# Fitting a nanobody to a ribosomal subunit interface protein

The target is a ribosomal subunit interface protein from Bacteroidota, possibly just one domain of it. The site is a largely helical surface that mixes charged and hydrophobic side chains. The binder is a 121-residue nanobody.

Target sequence: MEIGIHAVGFSMAGNLRDFVEAKVSKLVRFDDDIESADVYLKLGNDQEERKVAEVKLQLRGDVLFAEKPGASFEEATDEAVEAVRRQLMKRKGKQRD

Starting nanobody: QVQLVESGGGLVQAGGSLRLSCAASGFTLSDGVMAWYRQAPGKEREWVAAIILAIDRTRYADSVKGRFTISRDNAKNTVYLQMNSLKPEDTAVYYCNVLDVSGWVGSKHYWGQGTQVTVSA

This is the structural model for those sequences.
């Protein structure tokens, strides 16, 4: 299982990479169907949105995705991870049927 | 209620070795990040090494790669920093840090008191 963390247009600090990897790895631990996860950290295009986090989860036969803004990359990552986590929970509930 | 206690600092000659320990209480080493930072006099605190607990991944600052090794002992709830081939520029106060991500949203850093490492020429 692979976790890719990508900074688009900037150099990522070590502690930011640690934070993002910790949040994503917690998510990946709870679902064996996740084959890979990629996180893209981007600077926003407008003056009011400075940080964006995009989380993409590749599953067997499915892709889950969320993109969220935040005042910091940490906040944006939290929002995006929570959004894909909710999608994962809905998917797992359907599989039990 | 999370407490971190560093130990193992001291005075050592260049080329020598030290092992720092960080004993954690009120926190279980299963999720989150345990990291070492350092701060030399007159400088900003600098990230040195980390272990991503859920996947056991270690990472290092370029300035310490190949010389320092971070490891853990889950039974003792303790993280270690093995420092080899020490140089005078490694002189700093070393801090243990826990990034607690037990909640799905939000996180919290916890810091130890620091332990002094002095490397003489």
């Amino acid at each position: 299982m692979e976790i890719g963390i990508h900074a688009v247009g900037f150099s990522m600090a070590g502690n930011l990479r640690d934070f993002v990897e910790a949040k994503v790895s917690k998510l990946v631990r709870f679902d064996d169907d996740i084959e890979s996860a990629d996180v893209y950290l981007k600077l926003g295009n407008d003056q009011e949105e400075r940080k964006v986090a995009e989380v993409k989860l590749q599953l067997r036969g499915d892709v889950l995705f969320a993109e969220k803004p935040g005042a910091s990359f940490e906040e944006a990552t939290d929002e995006a991870v929570e959004a894909v986590r909710r999608q994962l929970m809905k998917r797992k509930g359907k599989q039990r049927d | 209620q999370v407490q971190l206690v560093e130990s193992g600092g001291g005075l050592v000659q260049a080329g020598g070795s030290l092992r720092l320990s960080c004993a954690a209480s009120g926190f279980t080493l299963s999720d989150g990040v345990m990291a070492w930072y350092r701060q030399a006099p007159g400088k900003e605190r600098e990230w040195v090494a980390a272990i991503i607990l859920a996947i056991d991944r270690t990472r290092y600052a370029d300035s310490v790669k190949g010389r320092f090794t971070i490891s853990r002992d889950n039974a003792k709830n303790t993280v270690y920093l093995q420092m080899n081939s020490l140089k005078p520029e490694d002189t700093a106060v070393y801090y243990c840090n826990v990034l607690d991500v037990s909640g799905w949203v939000g996180s919290k850093h916890y810091w130890g008191q620091g332990t002094q490492v002095t490397v003489s020429a």

Numbering runs sequentially along each chain rather than following an antibody scheme, and all mutations are in the binder. Every structure and every effect on binding described here comes from computation, not experiment.

## 1. S30D/V105R

In CDR1, S30 hydrogen-bonds to target R29 through its backbone, while V105 in CDR3 packs against target E82. What happens when both become charged?

The prediction is about level, so the start remains the running best. D30 keeps the backbone bond. R105 forms a salt bridge with target E79 but sits near target R86, whose like charge may offset the gain.

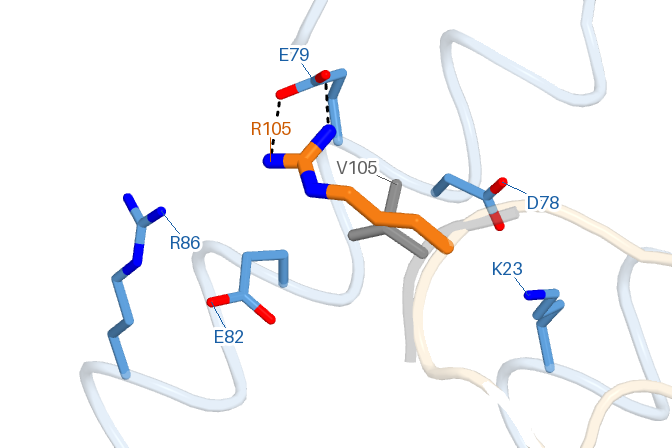
V105R near target E79, E82 and R86, with the old side chain gray, the new one orange and target residues blue. Throughout, dashed lines are the polar contacts of just the one model drawn; the description keeps to bonds found in a majority of the models.

## 2. D31N/A50Q

D31 forms a salt bridge with target R29, and A50 in CDR2 only grazes target D18. How do two amides fare here?

The variant comes out far behind in the prediction, with no reliable binding arrangement. Asparagine gives up the charge pair, and glutamine may crowd a tight space. Either could be responsible.

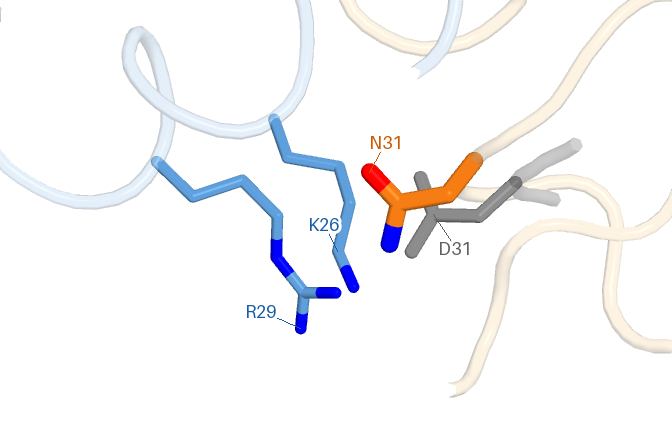
D31N with target K26 and R29.

## 3. I55L/W104D

I55 rests against target E21 and S25. W104 packs against target K26, L27, F30, V81 and R85, and its backbone bonds to target K23. Can leucine and aspartate take over?

This pair underperforms in silico. L55 keeps the same partners, but D104 only brushes K23. The likelier cause is the loss of the tryptophan ring, since a small acid cannot cover a broad hydrophobic patch.

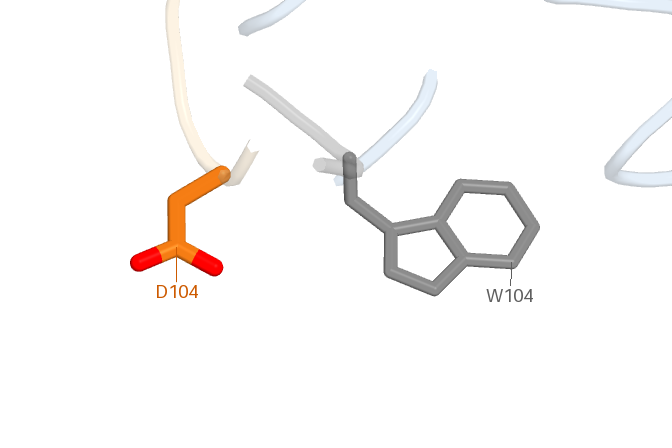
W104D, with the old binder laid onto the new pose and no target residue close enough to draw.

## 4. R59K/S102Y

R59 makes a salt bridge with target D18, bonds to the backbone of target G14 and lies against the like-charged target R17. S102's backbone bonds to target K26. What do lysine and tyrosine change?

The design falls behind in the prediction. K59 pairs with target D18 and E21, but Y102 loses the backbone bond, and binder W47, I52 and G103 each lose a contact. The ring may unsettle the loop, though lysine could share the blame.

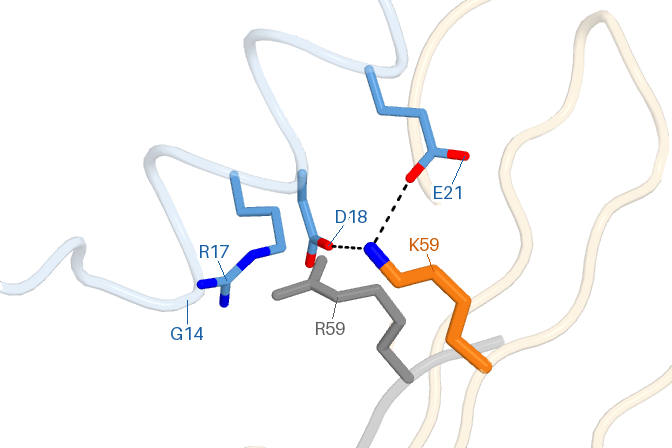
R59K with target G14, R17, D18 and E21.

## 5. R59V/S102V

R59 again starts beside target G14, R17 and D18, and S102 beside target K26. What if both become valine?

The computed result is essentially unchanged, and the running best stays. V102 preserves the backbone bond, while V59 hardly reaches D18. Arginine's salt bridge thus seems dispensable, perhaps because repulsion from R17 cancels some of its value.

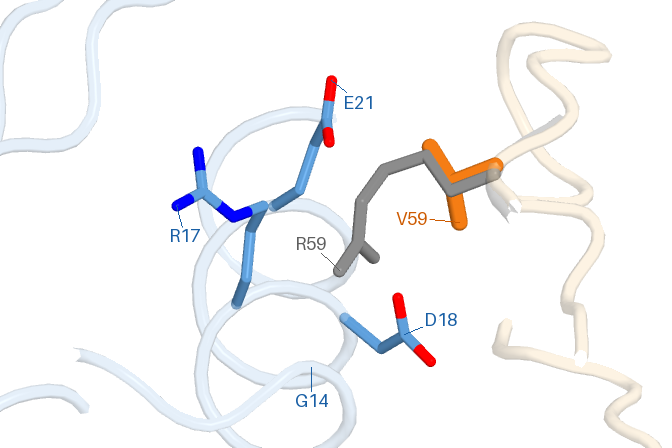
R59V with target G14, R17, D18 and E21.

## 6. I52Y/R59K

I52 packs against target D18, E21 and A22, near R59's bridge to D18. How does a tyrosine combine with a lysine?

The combination underperforms in silico. Y52 gains a hydrogen bond to D18 but leaves A22, K59 has no lasting partner, and binder W47 and I55 each lose a contact. The larger ring may disturb the close fit against the helix.

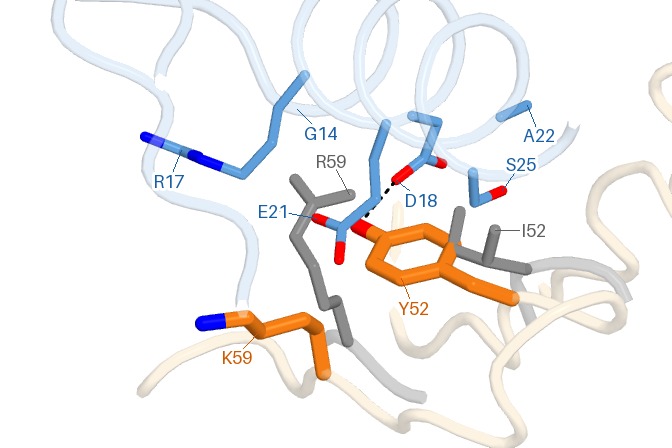
I52Y/R59K with target G14, R17, D18, E21, A22 and S25.

## 7. R59E/S102R

R59 pairs with target D18 beside target R17, and S102 holds target K26 by its backbone. What follows from reversing one charge and adding another?

The prediction is a draw, leaving the start in place. E59 bridges to R17 but lies near the target's acidic D18 and E21, and R102 keeps the backbone bond. Either charge at 59 seems to meet both attraction and repulsion.

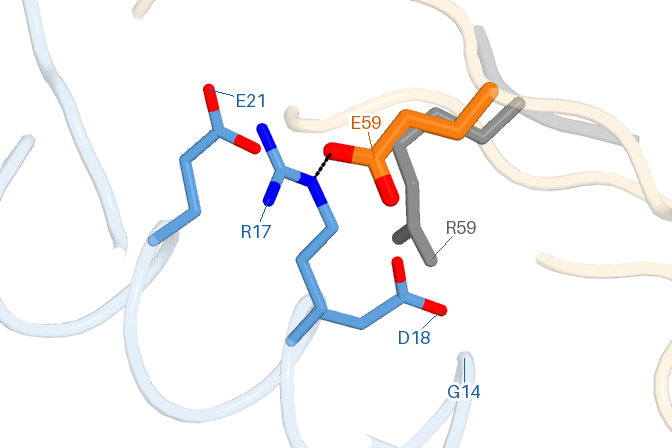
R59E with target G14, R17, D18 and E21.

## 8. R59N/V101Q

R59 contacts target G14, R17 and D18. V101 packs against target A22 and K23, with a backbone bond to target K26. Do neutral amides suit these places?

The variant comes out ahead in the prediction and becomes the running best. N59 hydrogen-bonds to D18 without repelling R17. Q101 keeps valine's contacts and adds bonds to the target backbone at F19 and K23, although binder G103 loses its bond to K23. Both mutations plausibly help.

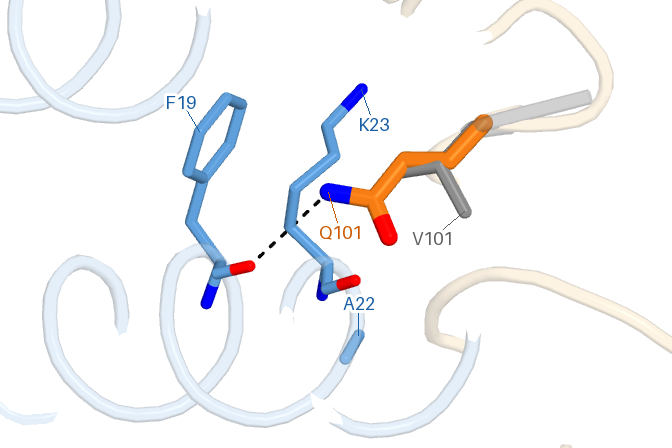
V101Q with target F19, A22 and K23.

## 9. V33A/V105R

V33 leans on target D18, and V105 on target E82. What comes of shrinking one and charging the other?

This design outperforms the running best in silico, and both mutations carry forward. A33 has no steady contact, while R105 bridges to target E79. Binder R57 gains a bond to the backbone of target I3, binder S107 packs on target F19, and N59 releases D18. Since V105R brought no net gain in step 1, the benefit may depend on its context or on alanine letting the binder settle differently.

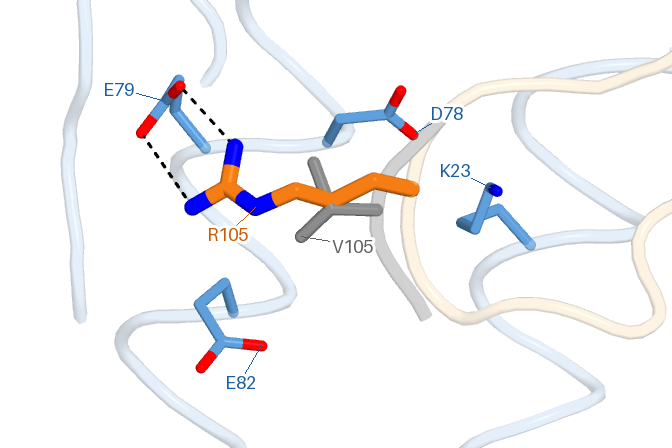
V105R with target K23, D78, E79 and E82.

## 10. A35D/L99H

A35 lies at the edge of contact with target D18, and L99 packs against target F19. Will polar side chains serve here?

The pair underperforms badly in silico, and no dependable pose emerges. Aspartate would put a negative charge near D18, while histidine would replace a hydrophobic contact with a polar ring. Both are plausible costs.

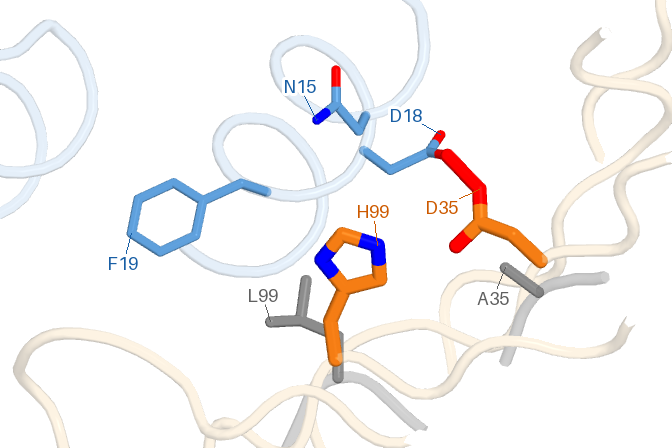
A35D/L99H with target N15, D18 and F19.

## 11. A54S/R57D

A54 sits against target S25. R57 makes a salt bridge with target E21 and bonds to the backbone of target I3. What do serine and aspartate do?

The design lands far behind in the prediction, without a trustworthy pose. Charge reversal is the stronger suspect, because aspartate would repel E21 and cannot donate arginine's hydrogen bond. Serine's share is unknown.

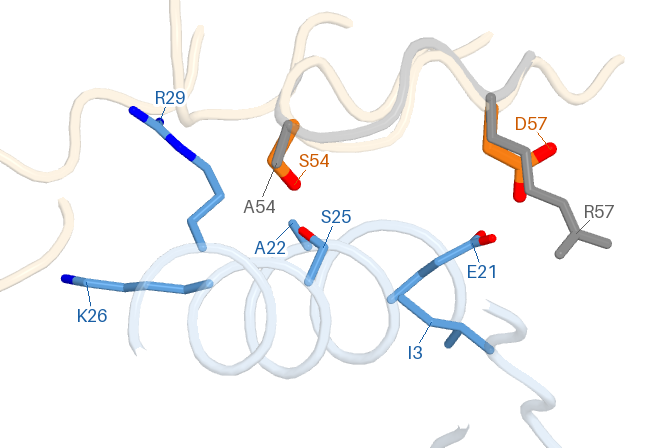
A54S/R57D laid onto the earlier design's pose, with target I3, E21, A22, S25, K26 and R29.

## 12. S30R/L99F

S30 now only skims target R29, while L99 rests on target F19. How do two larger side chains fare?

They underperform by a wide margin in silico. R30 brings a positive charge close to R29, a likely penalty. F99 still packs on F19 and N59 regains its bond to target D18, so any cost of the ring is not evident in the contacts.

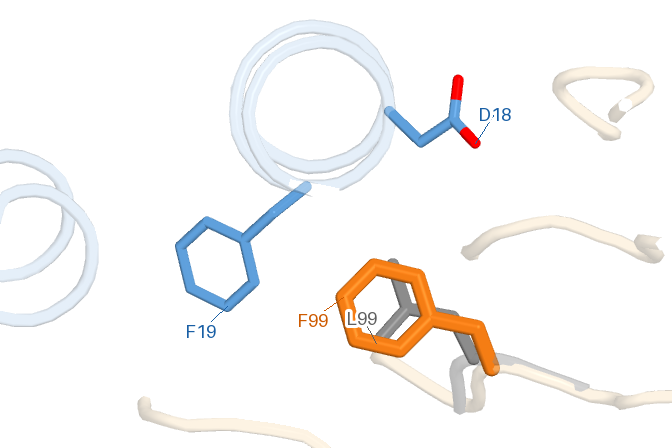
L99F with target D18 and F19.

## 13. L99Y/S107M

L99 and S107 both touch target F19. What happens with tyrosine and methionine around that ring?

The variant comes out well behind in the prediction. M107 stays on F19, but Y99 packs against target D18 instead. The space may suit leucine better than a rigid ring, though methionine could add crowding too.

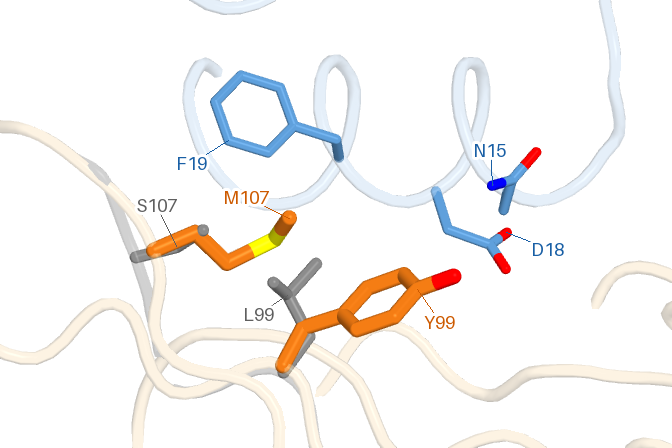
L99Y/S107M with target N15, D18 and F19.

## 14. A33L/G106S

A33 has no steady partner, and G106's backbone bonds to target K23 and D78. What does extra bulk at both positions bring?

The result is far behind the running best in the prediction. L33 packs on target D18, and S106 loses the backbone bonds, though binder S107 picks up bonds to D78. Binder R57 and N59 let go of target I3 and E21, respectively. Leucine may wedge CDR2 away, but the mutations cannot be separated.

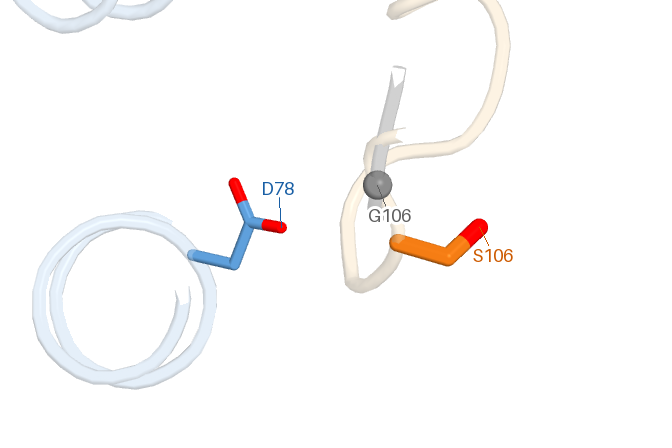
G106S with target D78.

## 15. I52L/L99F

I52 lies against target D18, E21 and A22, and L99 against target F19. Are hydrophobic replacements interchangeable with them?

This pair underperforms heavily in silico and yields no convincing pose. Shape may matter as much as hydrophobicity. L99F also appeared in step 12, which casts suspicion on the ring without clearing I52L.

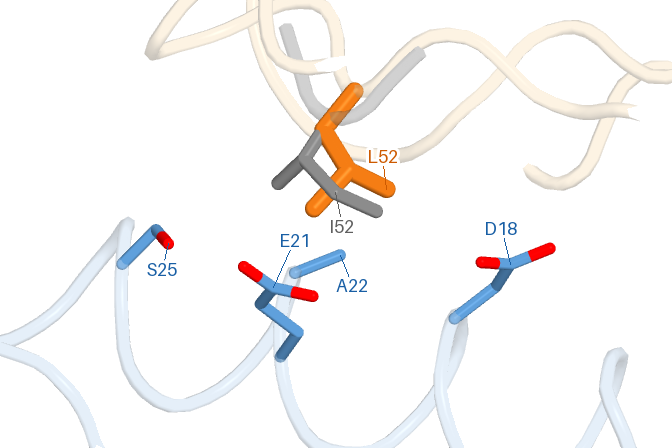
I52L with target D18, E21, A22 and S25.

## 16. N59H/G106D

In the running best, N59 hydrogen-bonds to target E21, and G106's backbone holds target K23 and D78. How do histidine and aspartate compare?

The variant comes out ahead in the prediction and is the new running best. H59 keeps the E21 bond and packs on target R17, which a mostly neutral ring can do without repulsion. D106 has no steady contact, but binder S107 bonds to K23, and binder I55 gains packing on target I3 and E21. The benefit could come from either mutation. G106's bonds are apparently not essential.

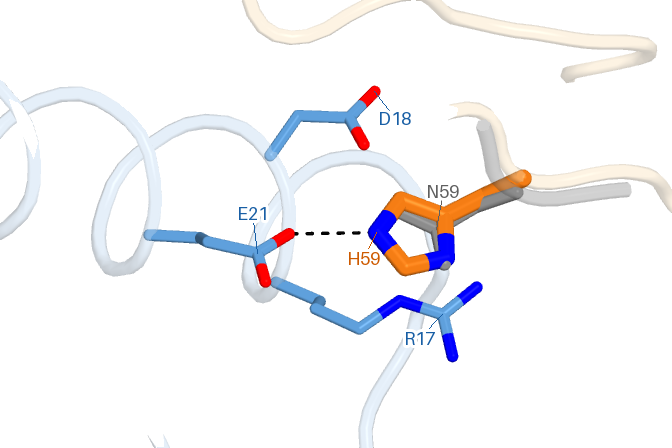
N59H with target R17, D18 and E21.

## 17. H59R/R105V

H59 touches target R17 and E21, and R105 pairs with target E79. What if both return to their starting identities?

The reversion underperforms in silico. R59 recovers its bonds to target G14 and D18, along with the like-charge encounter with R17. V105 packs on target D78 and E82, while binder I52 and I55 lose some packing. Renewed repulsion and the missing E79 bridge may outweigh the contacts gained.

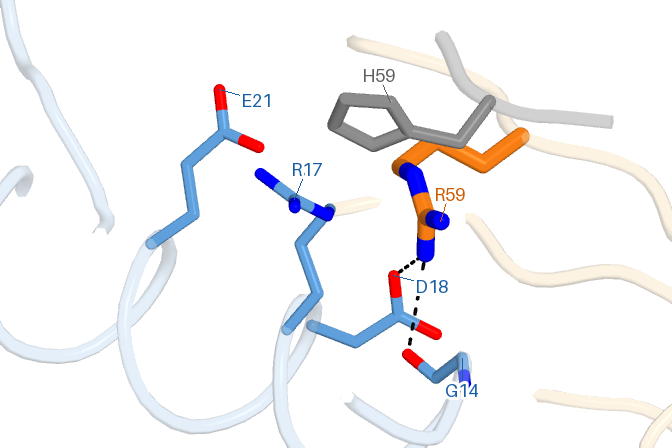
H59R with target G14, R17, D18 and E21.

## 18. H59R/Q101L

H59 sits against target R17 and E21. Q101 bonds to the target backbone at F19 and K23 and packs on target A22 and K23. How do arginine and leucine do together?

They come out far behind in the prediction. R59 bridges to target D18 and E21 but again neighbors R17. L101 keeps the packing but cannot make the amide's hydrogen bonds, and binder S102 and G103 lose their bonds to target K26. The steeper drop than in step 17, which shares H59R, suggests that Q101 matters.

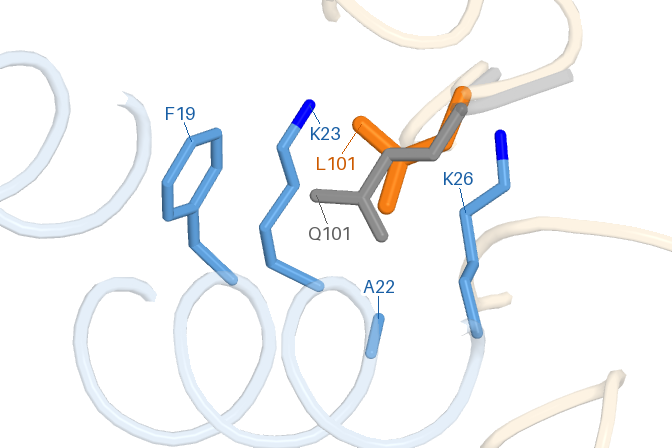
Q101L with target F19, A22, K23 and K26.

## The resulting design

The overall best is the step 16 design, which carries V33A/R59H/V101Q/V105R/G106D. It comes out far ahead of the start in the prediction, with a confidently modelled interface.

Final nanobody: QVQLVESGGGLVQAGGSLRLSCAASGFTLSDGAMAWYRQAPGKEREWVAAIILAIDRTHYADSVKGRFTISRDNAKNTVYLQMNSLKPEDTAVYYCNVLDQSGWRDSKHYWGQGTQVTVSA

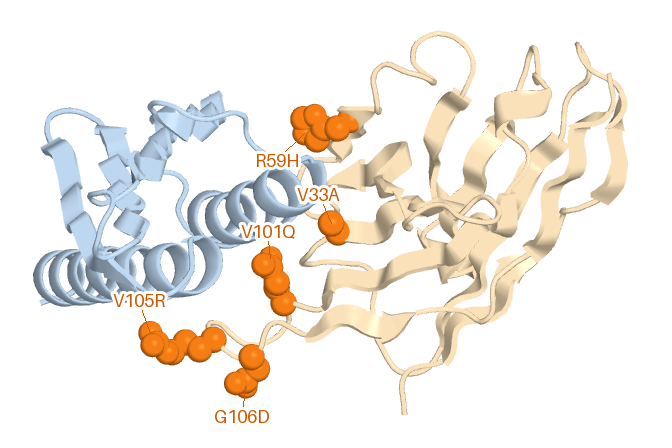
The final complex, with the target pale blue, the binder pale orange and side chains that differ from the start as orange spheres.

## What this target wants

The predictions favor close, well-shaped hydrophobic packing. Binder W104 covers the target patch around L27, F30 and V81, and L99 meets target F19. Binder I52 and I55 lie along the helix near target E21, while framework W47 contacts target G14, N15 and D18.

Around that core, they favor complementary charges: binder D31 for target R29, R57 for target E21 and, less certainly, R105 for target E79. Glutamine at 101 offers hydrogen bonds to the target backbone. Position 59 faces both charges and does best with histidine or asparagine. Position 33 does best with alanine, while 102 tolerates valine or arginine.

The predictions argue against rings at 99, tyrosine at 52 or 102, a small acid at 104, and extra bulk at 33 or 50. They also discourage placing a positive charge beside target R29, or an acid at binder 35 or 57. Because every step changes two residues, these preferences are inferences, firmest where several variants agree.